# An antibody Fv against a DUF4177 protein

The starting design is an antibody Fv whose paired heavy and light domains straddle two patches of its target, a DUF4177 domain-containing protein from Chloroflexota.

Target sequence: MTKWEYMYAKAYKEKIEEINGKDVGVFKPQGFLGGIMEGQPEVSEFLEKSGQDGWEVVGICPASEGASYWRLILKRPIS

Starting design: VH: EVQLVESGGGLVQPGGSLRLSCAASEFTISSYNISWVRQAPGKGLEWVSVILLTGIIRYADSVKGRFTISRDNSKNTLYLQMNSLRAEDTGVYYCARYDHTFLLYWGQGTLVTVSS VL: DIQMTQSPSSLSASVGDRVTITCQASQDIGDELNWYQQKPGKAPKLLIFDADDLNTGVPSRFSASGSGTDFTFTISSLQPEDIATYYCHQAVGYSATFGQGTRLEIK

Predicted complex (target, then binder):
Amino acid sequence: MTKWEYMYAKAYKEKIEEINGKDVGVFKPQGFLGGIMEGQPEVSEFLEKSGQDGWEVVGICPASEGASYWRLILKRPIS
Amino acid sequence: EVQLVESGGGLVQPGGSLRLSCAASEFTISSYNISWVRQAPGKGLEWVSVILLTGIIRYADSVKGRFTISRDNSKNTLYLQMNSLRAEDTGVYYCARYDHTFLLYWGQGTLVTVSS
Amino acid sequence: DIQMTQSPSSLSASVGDRVTITCQASQDIGDELNWYQQKPGKAPKLLIFDADDLNTGVPSRFSASGSGTDFTFTISSLQPEDIATYYCHQAVGYSATFGQGTRLEIK
């Protein structure tokens, strides 16, 4: 019986901002709002690398926040 | 759903004090940059203060030294302590959450009236 | 600090008209300019972020463009429910600033 593990990502536009509830990238202090996150991968790059590690996208949906946020669910076999 | 609810507005004399509250639900206020924005009657929007997720605080020049922004993370609530109030501080006070550089969620506002 | 100059201050137009509002920043802000709609007695609502990106649920008759210092907001075919005041906004300088607003009415 195949068992699965799951990965949950949140994207903003074409960038991955969170994986499994954890922020992705490096905070760079700057300006009025105190900085920006840098080093967030493109969704296409993330999918290519994830696919090489055996991950398959099983769902995407708009996030309830709106404003170009959306979510991805990936799975892969663990046995 | 994400909500911000302001309270504590009212009528106060010039030179008086008032404390506004902004209760957040469905998100943790310490994880976002949260701002107070005000609007005088019939006028435009004016930024008042921001507290950053890092704890850094900024004020508009017009309120610096008189207003103090703070948050109580255990109550998931933002505060604006307003001292030495002036007639020009009259307006509706909104709290709003930054996502990136835009204000995505706004409360419905609380009215502050400063008059003799 | 960055001032935002919004034009016009008020505007009357007929249903079906194309409406254009402009916003000029005193300094280059890249594409980090936002547009809000405020209906009477209500809180502002984000319509457009990052110069030209529509927020979820915003009708396609709304659009915007620009970069640097000059920005344009457009309603392609004005509807009665679009009566509101519109504000541009930036938060990348030393403070957050809004344009003075454009009050839009139906003739």
């Amino acid at each position: 019986m195949t068992k699965w593990e799951y990965m949950y990502a949140k994207a903003y536009k074409e960038k991955i901002e969170e994986i499994n509830g954890k922020d992705v990238g490096v905070f760079k202090p700057q300006g009025f709002l105190g900085g920006i996150m840098e080093g967030q991968p493109e969704v296409s790059e993330f999918l290519e690398k994830s696919g090489q590690d055996g991950w398959e996208v099983v769902g995407i949906c708009p996030a309830s926040e709106g404003a170009s946020y959306w979510r991805l669910i990936l799975k892969r076999p663990i046995s | 759903e994400v909500q911000l609810v302001e309270s504590g507005g009212g009528l106060v004399q010039p030179g008086g004090s008032l404390r506004l509250s902004c209760a957040a639900s469905e998100f943790t206020i310490s994880s976002y940059n949260i701002s107070w924005v005000r609007q005088a009657p019939g006028k435009g929007l004016e930024w008042v203060s921001v507290i950053l997720l890092t704890g850094i605080i900024r004020y508009a020049d017009s309120v610096k030294g008189r207003f103090t922004i703070s948050r109580d993370n255990s109550k998931n609530t933002l505060y604006l302590q307003m001292n030495s109030l002036r007639a020009e501080d009259t307006g509706v006070y909104y709290c709003a959450r930054y996502d990136h550089t835009f204000l995505l969620y706004w409360g419905q506002g609380t009215l502050v009236t400063v008059s003799s | 600090d960055i001032q935002m100059t919004q034009s016009p201050s008020s505007l009357s137009a007929s249903v079906g008209d194309r409406v254009t509002i402009t916003c000029q920043a005193s300094q280059d802000i890249g594409d980090e300019l936002n547009w809000y709609q405020q209906k009477p007695g209500k809180a502002p609502k984000l319509l457009i972020f990052d110069a030209d990106d529509l927020n979820t649920g915003v009708p396609s008759r709304f659009s915007a463009s620009g970069s640097g210092t000059d920005f344009t907001f457009t309603i392609s075919s004005l509807q009665p429910e679009d009566i509101a005041t519109y504000y541009c906004h930036q938060a990348v300088g030393y403070s957050a600033t809004f344009g003075q607003g454009t009050r839009l009415e139906i003739k």

Numbering runs sequentially along each chain, not by an antibody convention. Binder residues are marked heavy or light. Every structure here is computed, and every effect on binding is a judgment from the modelled interface, not a measurement.

The first patch is a target loop carrying F32 and L33, cradled by heavy W47, V50, L52, R58 and Y98 and by CDR-L3. The second comprises target strand residues Y12, E17 and Y69, with loop residues K13 and A67, and meets CDR-H3, CDR-L2 and light F49. Each mutant is compared with the working design, the best one so far.

## CDR-H3 and its surroundings

The first mutant combines heavy H100->G and light Y94->S. The histidine lies against target Y12 and hydrogen-bonds to E17, while the tyrosine only grazes target F32. What the pair is predicted to do to binding is weaken it. No reliable pose emerges. Glycine removes both side-chain contacts and may loosen the loop, though its effect is not isolated.

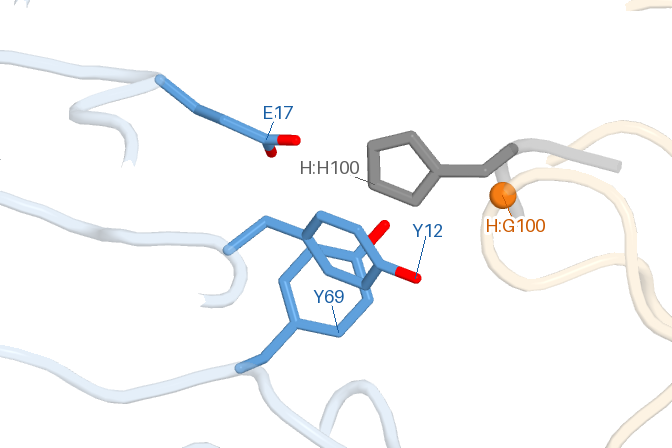
Heavy H100->G near target Y12, E17 and Y69, with the old side chain gray, the new one orange and target residues blue. Only one of the repeated predictions is pictured each time, with dashes for its possible hydrogen bonds; only those that persist from model to model count as bonds in the text.

Heavy L52->Y and light F49->G replace a leucine touching target L33 and a ring resting on target Y12, A67 and S68. In terms of predicted binding, this is a long step backward. The complex cannot be placed with confidence. Tyrosine may crowd one patch while glycine hollows out the other.

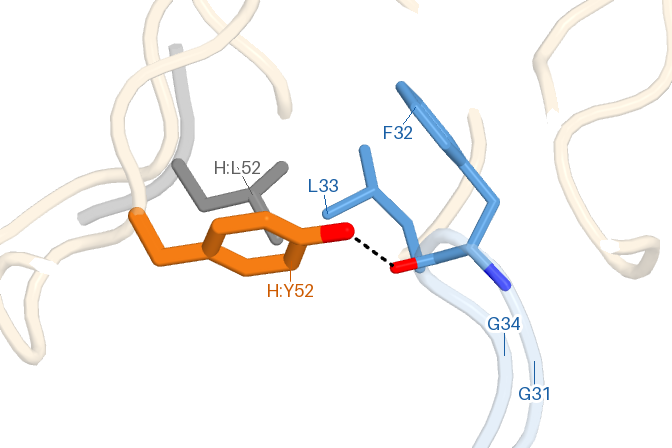
Heavy L52->Y beside target G31, F32, L33 and G34.

Heavy L104->I alters a contact with target A67. The mutation compromises predicted affinity, and the pose becomes uncertain. The residues are isomers, so shape probably matters: isoleucine branches closer to the backbone.

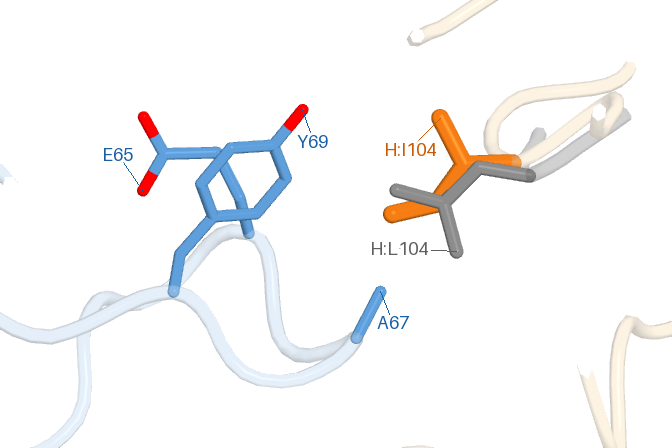
Heavy L104->I near target E65, A67 and Y69.

Heavy Y105->P replaces a ring that just brushes target E65. For this mutant, the modelled association is disfavored relative to the working design, with no dependable pose. So faint a contact explains little; proline may instead distort the base of CDR-H3.

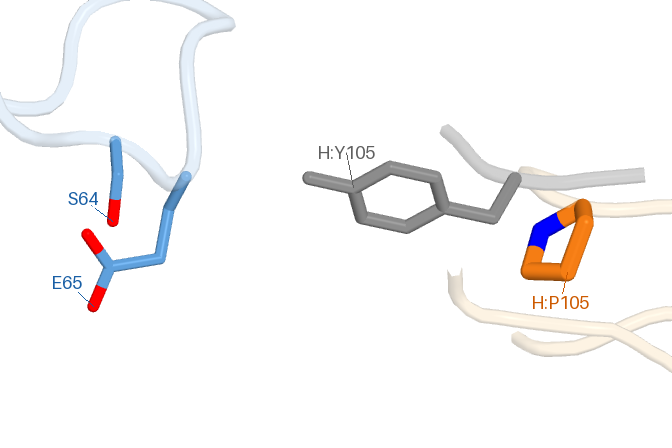
Heavy Y105->P near target S64 and E65.

Heavy Y98->W and heavy Y105->F change a ring lying on target F32 and L33 and the ring at the edge of E65. The mutant is expected to bind more strongly, and it becomes the working design. Heavy W98 touches only L33, and heavy F105 now packs against E65. Heavy T54 and I56 reach target P29, while heavy T101 leaves L33. A better-seated target loop may be responsible, but neither mutation can claim sole credit.

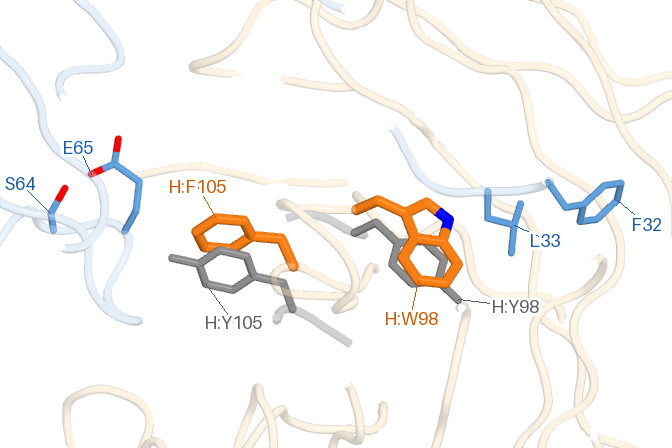
Heavy Y98->W and Y105->F with target F32, L33, S64 and E65.

Heavy F102->Y adds a hydroxyl to a ring set against target Y12 and A67. What this does to binding, by prediction, is weaken it severely. No convincing pose remains. The site probably lacks either room or a hydrogen-bond partner for the hydroxyl.

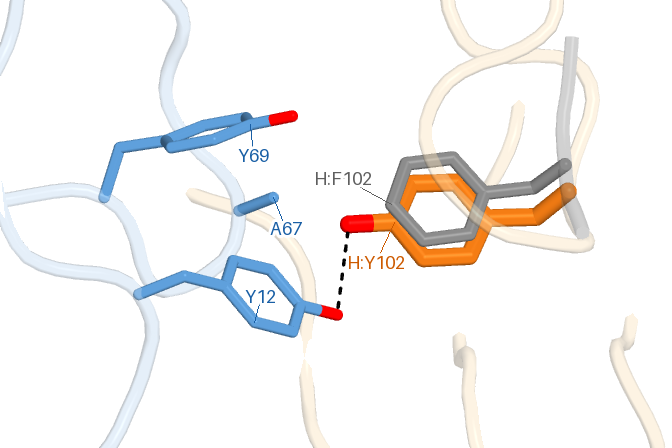
Heavy F102->Y among target Y12, A67 and Y69.

## The loop cradle and the strand face

Light Y94->N replaces the tyrosine that skims target F32. In terms of computed binding, it is neither a gain nor a loss, and it is not kept. Asparagine skims F32 too, although heavy I56 loses target P29. The ring at this position appears dispensable.

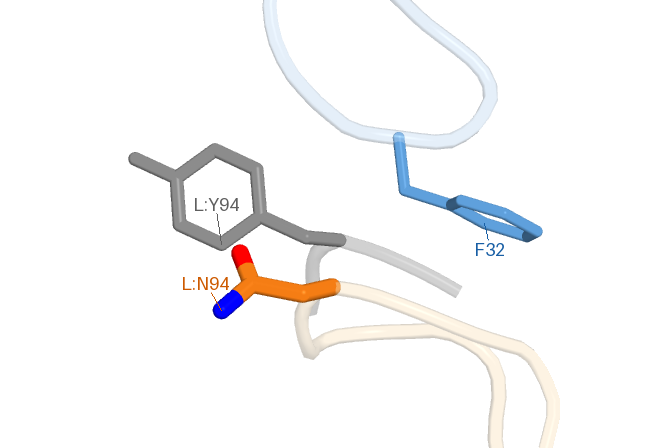
Light Y94->N beside target F32.

Heavy R58->W accompanies heavy F102->Y. The arginine lies along target F32 and hydrogen-bonds to its backbone; the phenylalanine contacts target Y12 and A67. The mutations badly compromise predicted affinity, leaving the pose unresolved. Since F102->Y alone fares similarly, this says little about the tryptophan.

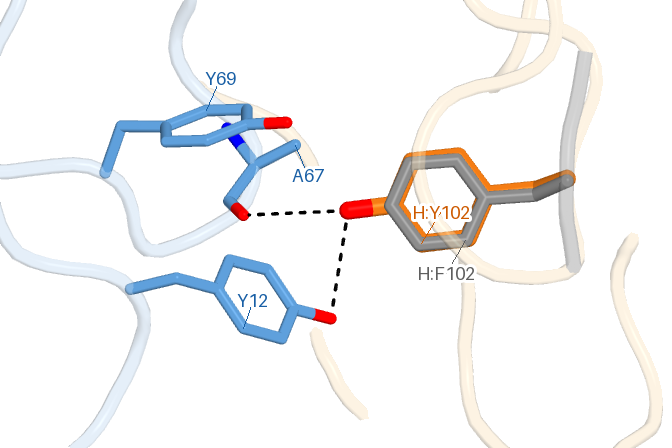
Heavy F102->Y with target Y12, A67 and Y69.

Heavy R58->K changes the same arginine, and heavy R97->H changes one that hardly reaches target E65. For this mutant, the modelled association is strongly disfavored. No trustworthy pose is found. Lysine keeps the charge but lacks arginine's flat, multi-donor tip, which may matter; the histidine could also disturb CDR-H3.

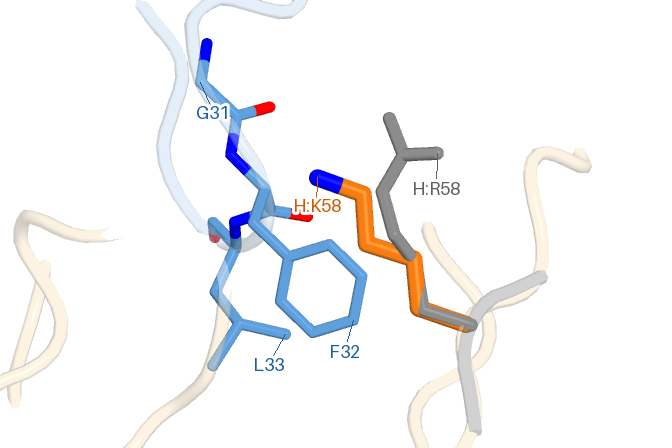
Heavy R58->K near target G31, F32 and L33, with the mutant laid onto the earlier design's pose.

Heavy H100->W and light T56->Y replace the partner of target Y12 and E17 and a threonine now only fringing target G66 and A67. This mutant is expected to bind much more weakly. Its placement is uncertain, and either large ring might be too bulky.

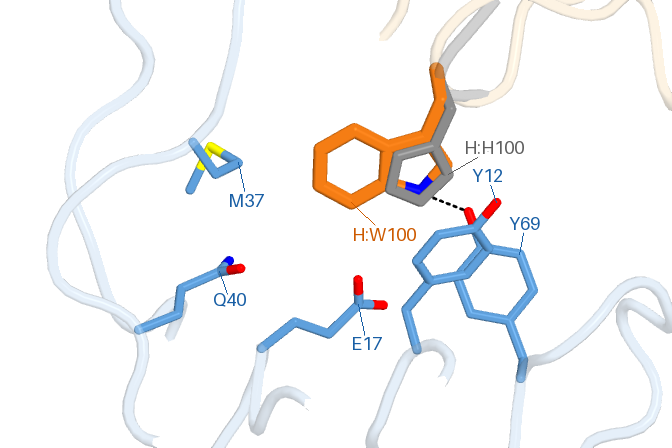
Heavy H100->W near target Y12, E17, M37, Q40 and Y69.

Heavy T54->L alters a contact with target F27 and P29, and heavy W98->L removes the ring on target L33. What they are predicted to do to binding is strengthen it, and both enter the working design. Heavy L54 lies on F27, joined by heavy L52, and heavy R58 gains L33. Heavy L98 makes no lasting target contact. Heavy N33 loses its hydrogen bond to L33, heavy W47 loses F32, and light A91 loses L33. Nonpolar cover for F27 may outweigh these losses, or the smaller residue at heavy 98 may let the loop resettle.

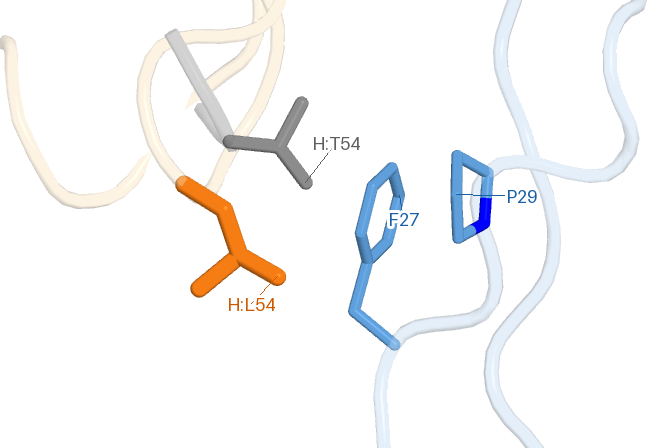
Heavy T54->L with target F27 and P29.

Heavy D99->I and heavy H100->Y replace neighbors that hydrogen-bond to target Y69 and E17, respectively. In terms of predicted binding, this is a major step backward. The model settles on no clear pose. Isoleucine cannot make the bond to Y69, and tyrosine may overreach the histidine's site.

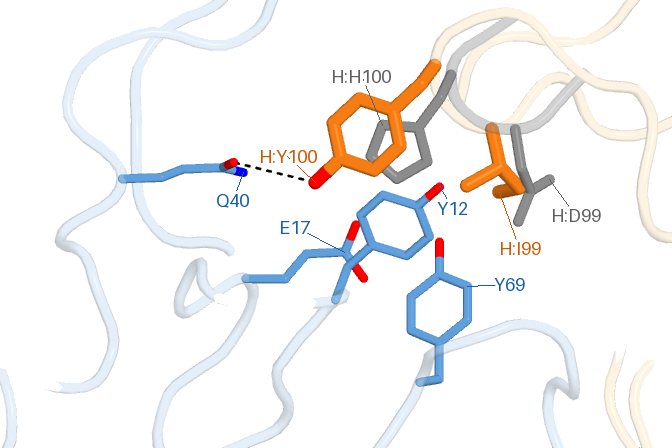
Heavy D99->I and H100->Y near target Y12, E17, Q40 and Y69.

## The light-chain loops and CDR-H2

Light D50->S replaces an aspartate that hydrogen-bonds to target Y12 and forms a salt bridge with K13. The mutation boosts predicted affinity and is carried forward. Serine hydrogen-bonds to K13, which still has a salt bridge to light D53. Elsewhere, heavy T101 meets target F32, and light A91 packs on target L33 and forms a backbone-to-backbone hydrogen bond with it. A second carboxylate near K13 may cost more to strip of water than it repays, or the smaller serine may allow closer seating.

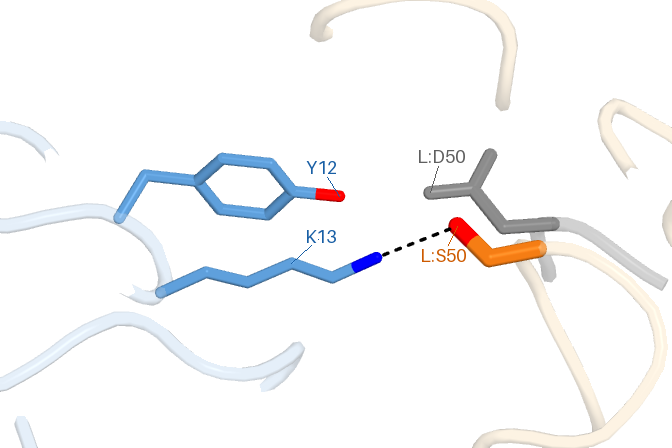
Light D50->S beside target Y12 and K13.

Light T56->A and light G93->A affect residues that lightly touch target G66 and A67, and target L33, respectively. For this mutant, the computed association is heavily disfavored. The pose shifts: light A56 has no stable contact, and light A93 still only grazes L33. Heavy H100 gains target Y69 and light D31 pairs with K13, but heavy N33 and R58 lose backbone hydrogen bonds to target G34 and P29, and heavy W47 leaves L33. Glycine may permit a CDR-L3 shape that alanine resists, though the mutations are not separated.

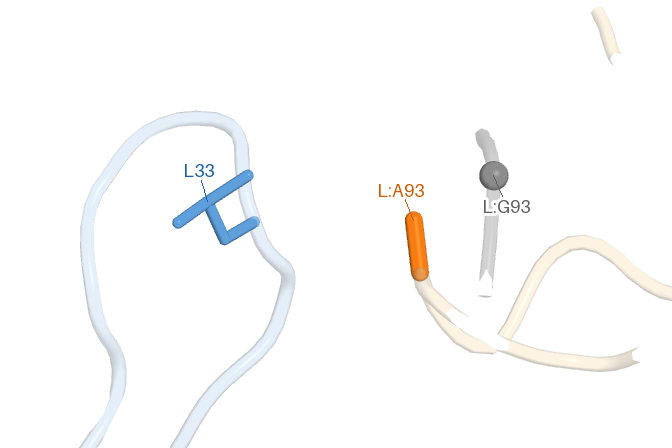
Light G93->A near target L33, with the old binder laid onto the new pose.

Heavy R58->L is paired with light G93->R. Heavy R58 by now hydrogen-bonds to the backbone of target P29, F32 and L33 and lies against L33, which the glycine merely skirts. The mutant is expected to bind far more weakly. Heavy L58 holds no consistent contact, and light R93 only brushes F32 and L33. Heavy L52 loses target F27, heavy T101 loses F32, and light A91 loses its backbone bond. Leucine's side chain cannot donate hydrogen bonds, which plausibly frees the loop, although replacing glycine may contribute.

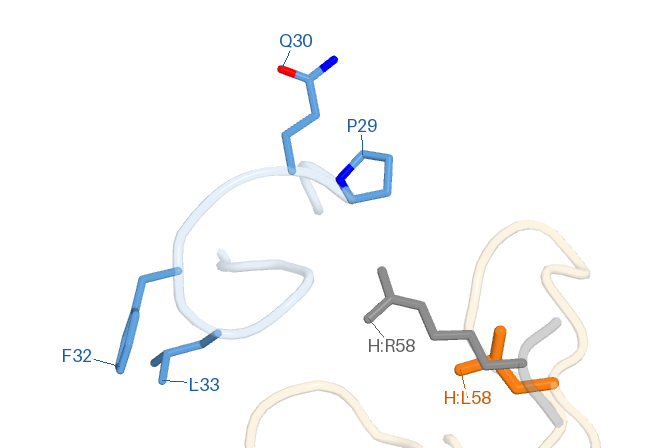
Heavy R58->L near target P29, Q30, F32 and L33.

Heavy L52->E and heavy F102->H replace nonpolar contacts with target F27 and G34 and with target Y12 and A67. What they are predicted to do to binding is weaken it sharply. No credible pose results. Both put polar groups against largely nonpolar surfaces, a likely penalty.

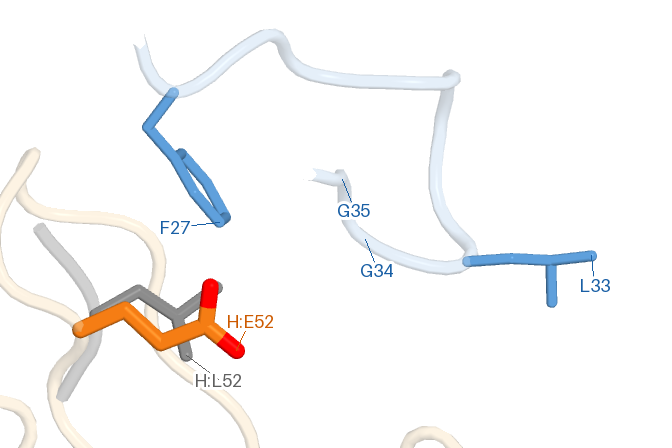
Heavy L52->E beside target F27, L33, G34 and G35.

## The CDR-H2 tip and heavy position 100

Heavy L53->R and heavy H100->R replace a leucine on target F27 and the histidine at target Y12 and E17. In terms of modelled binding, this is a large step backward. Yet heavy R53 keeps F27 and forms a salt bridge with target D23, while heavy R100 keeps Y12, forms a salt bridge with E17 and hydrogen-bonds to Y69. Heavy L52 trades target G34 for L33, heavy R58 loses its bond to P29, and heavy T101 loses F32. The contacts do not fully explain the result, but added salt bridges evidently guarantee nothing.

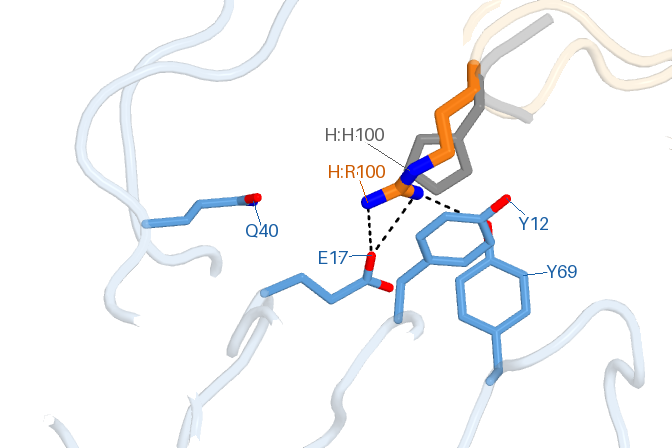
Heavy H100->R with target Y12, E17, Q40 and Y69.

Heavy H100->L changes that histidine alone. The mutation greatly compromises predicted affinity, and the pose is no longer well defined. Leucine cannot hydrogen-bond to target E17. Since glycine, tryptophan, tyrosine and arginine also appear only in losing mutants, the site probably favors histidine's particular combination of size, flatness and polarity.

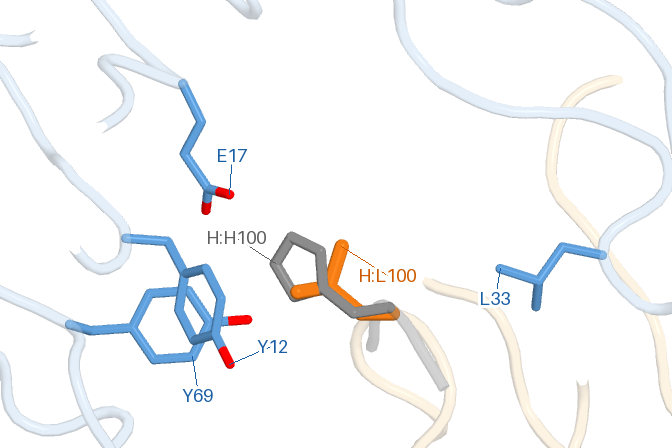
Heavy H100->L near target Y12, E17, L33 and Y69.

## The whole interface

The best design carries heavy T54->L, heavy Y98->L (by way of tryptophan), heavy Y105->F and light D50->S. Its interface is modelled with confidence, and its predicted binding is far better than that of the starting design.

Final design: VH: EVQLVESGGGLVQPGGSLRLSCAASEFTISSYNISWVRQAPGKGLEWVSVILLLGIIRYADSVKGRFTISRDNSKNTLYLQMNSLRAEDTGVYYCARLDHTFLLFWGQGTLVTVSS VL: DIQMTQSPSSLSASVGDRVTITCQASQDIGDELNWYQQKPGKAPKLLIFSADDLNTGVPSRFSASGSGTDFTFTISSLQPEDIATYYCHQAVGYSATFGQGTRLEIK

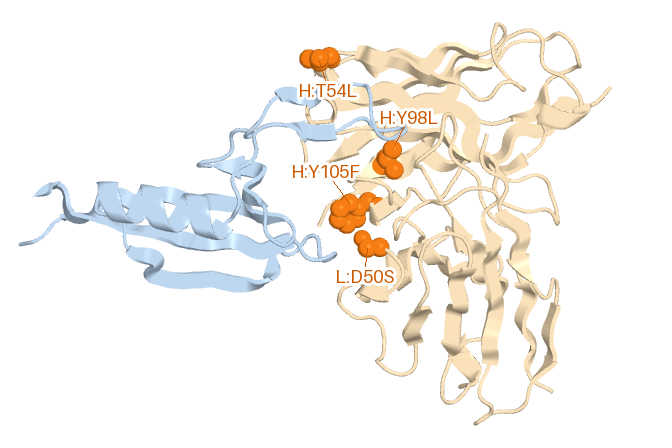
The final complex, with the target pale blue, the binder pale orange and side chains that differ from the start as orange spheres.

Around the target's F27 to G34 stretch, the predictions favor nonpolar cover with hydrogen bonds to the backbone. Heavy L52, L53 and L54 surround F27, heavy I56 meets P29, heavy W47 and light A91 flank L33, and heavy T101 and light V92 touch F32. Heavy R58, heavy N33 and the light A91 backbone supply the hydrogen bonds.

At the other patch, they favor phenylalanines at heavy 102 and light 49 against target Y12 and A67, leucine at heavy 104, histidine at heavy 100 for E17, and aspartate at heavy 99 for Y69. Target K13 is best served by a small neutral side chain at light 50 alongside light D53, and heavy F105 suits E65.

Single mutations argue against a hydroxyl on heavy F102, isoleucine at heavy 104, proline at heavy 105, and leucine at heavy 100. Paired mutations suggest, less firmly, avoiding charge in the leucine cluster and any replacement of heavy R58 or light G93.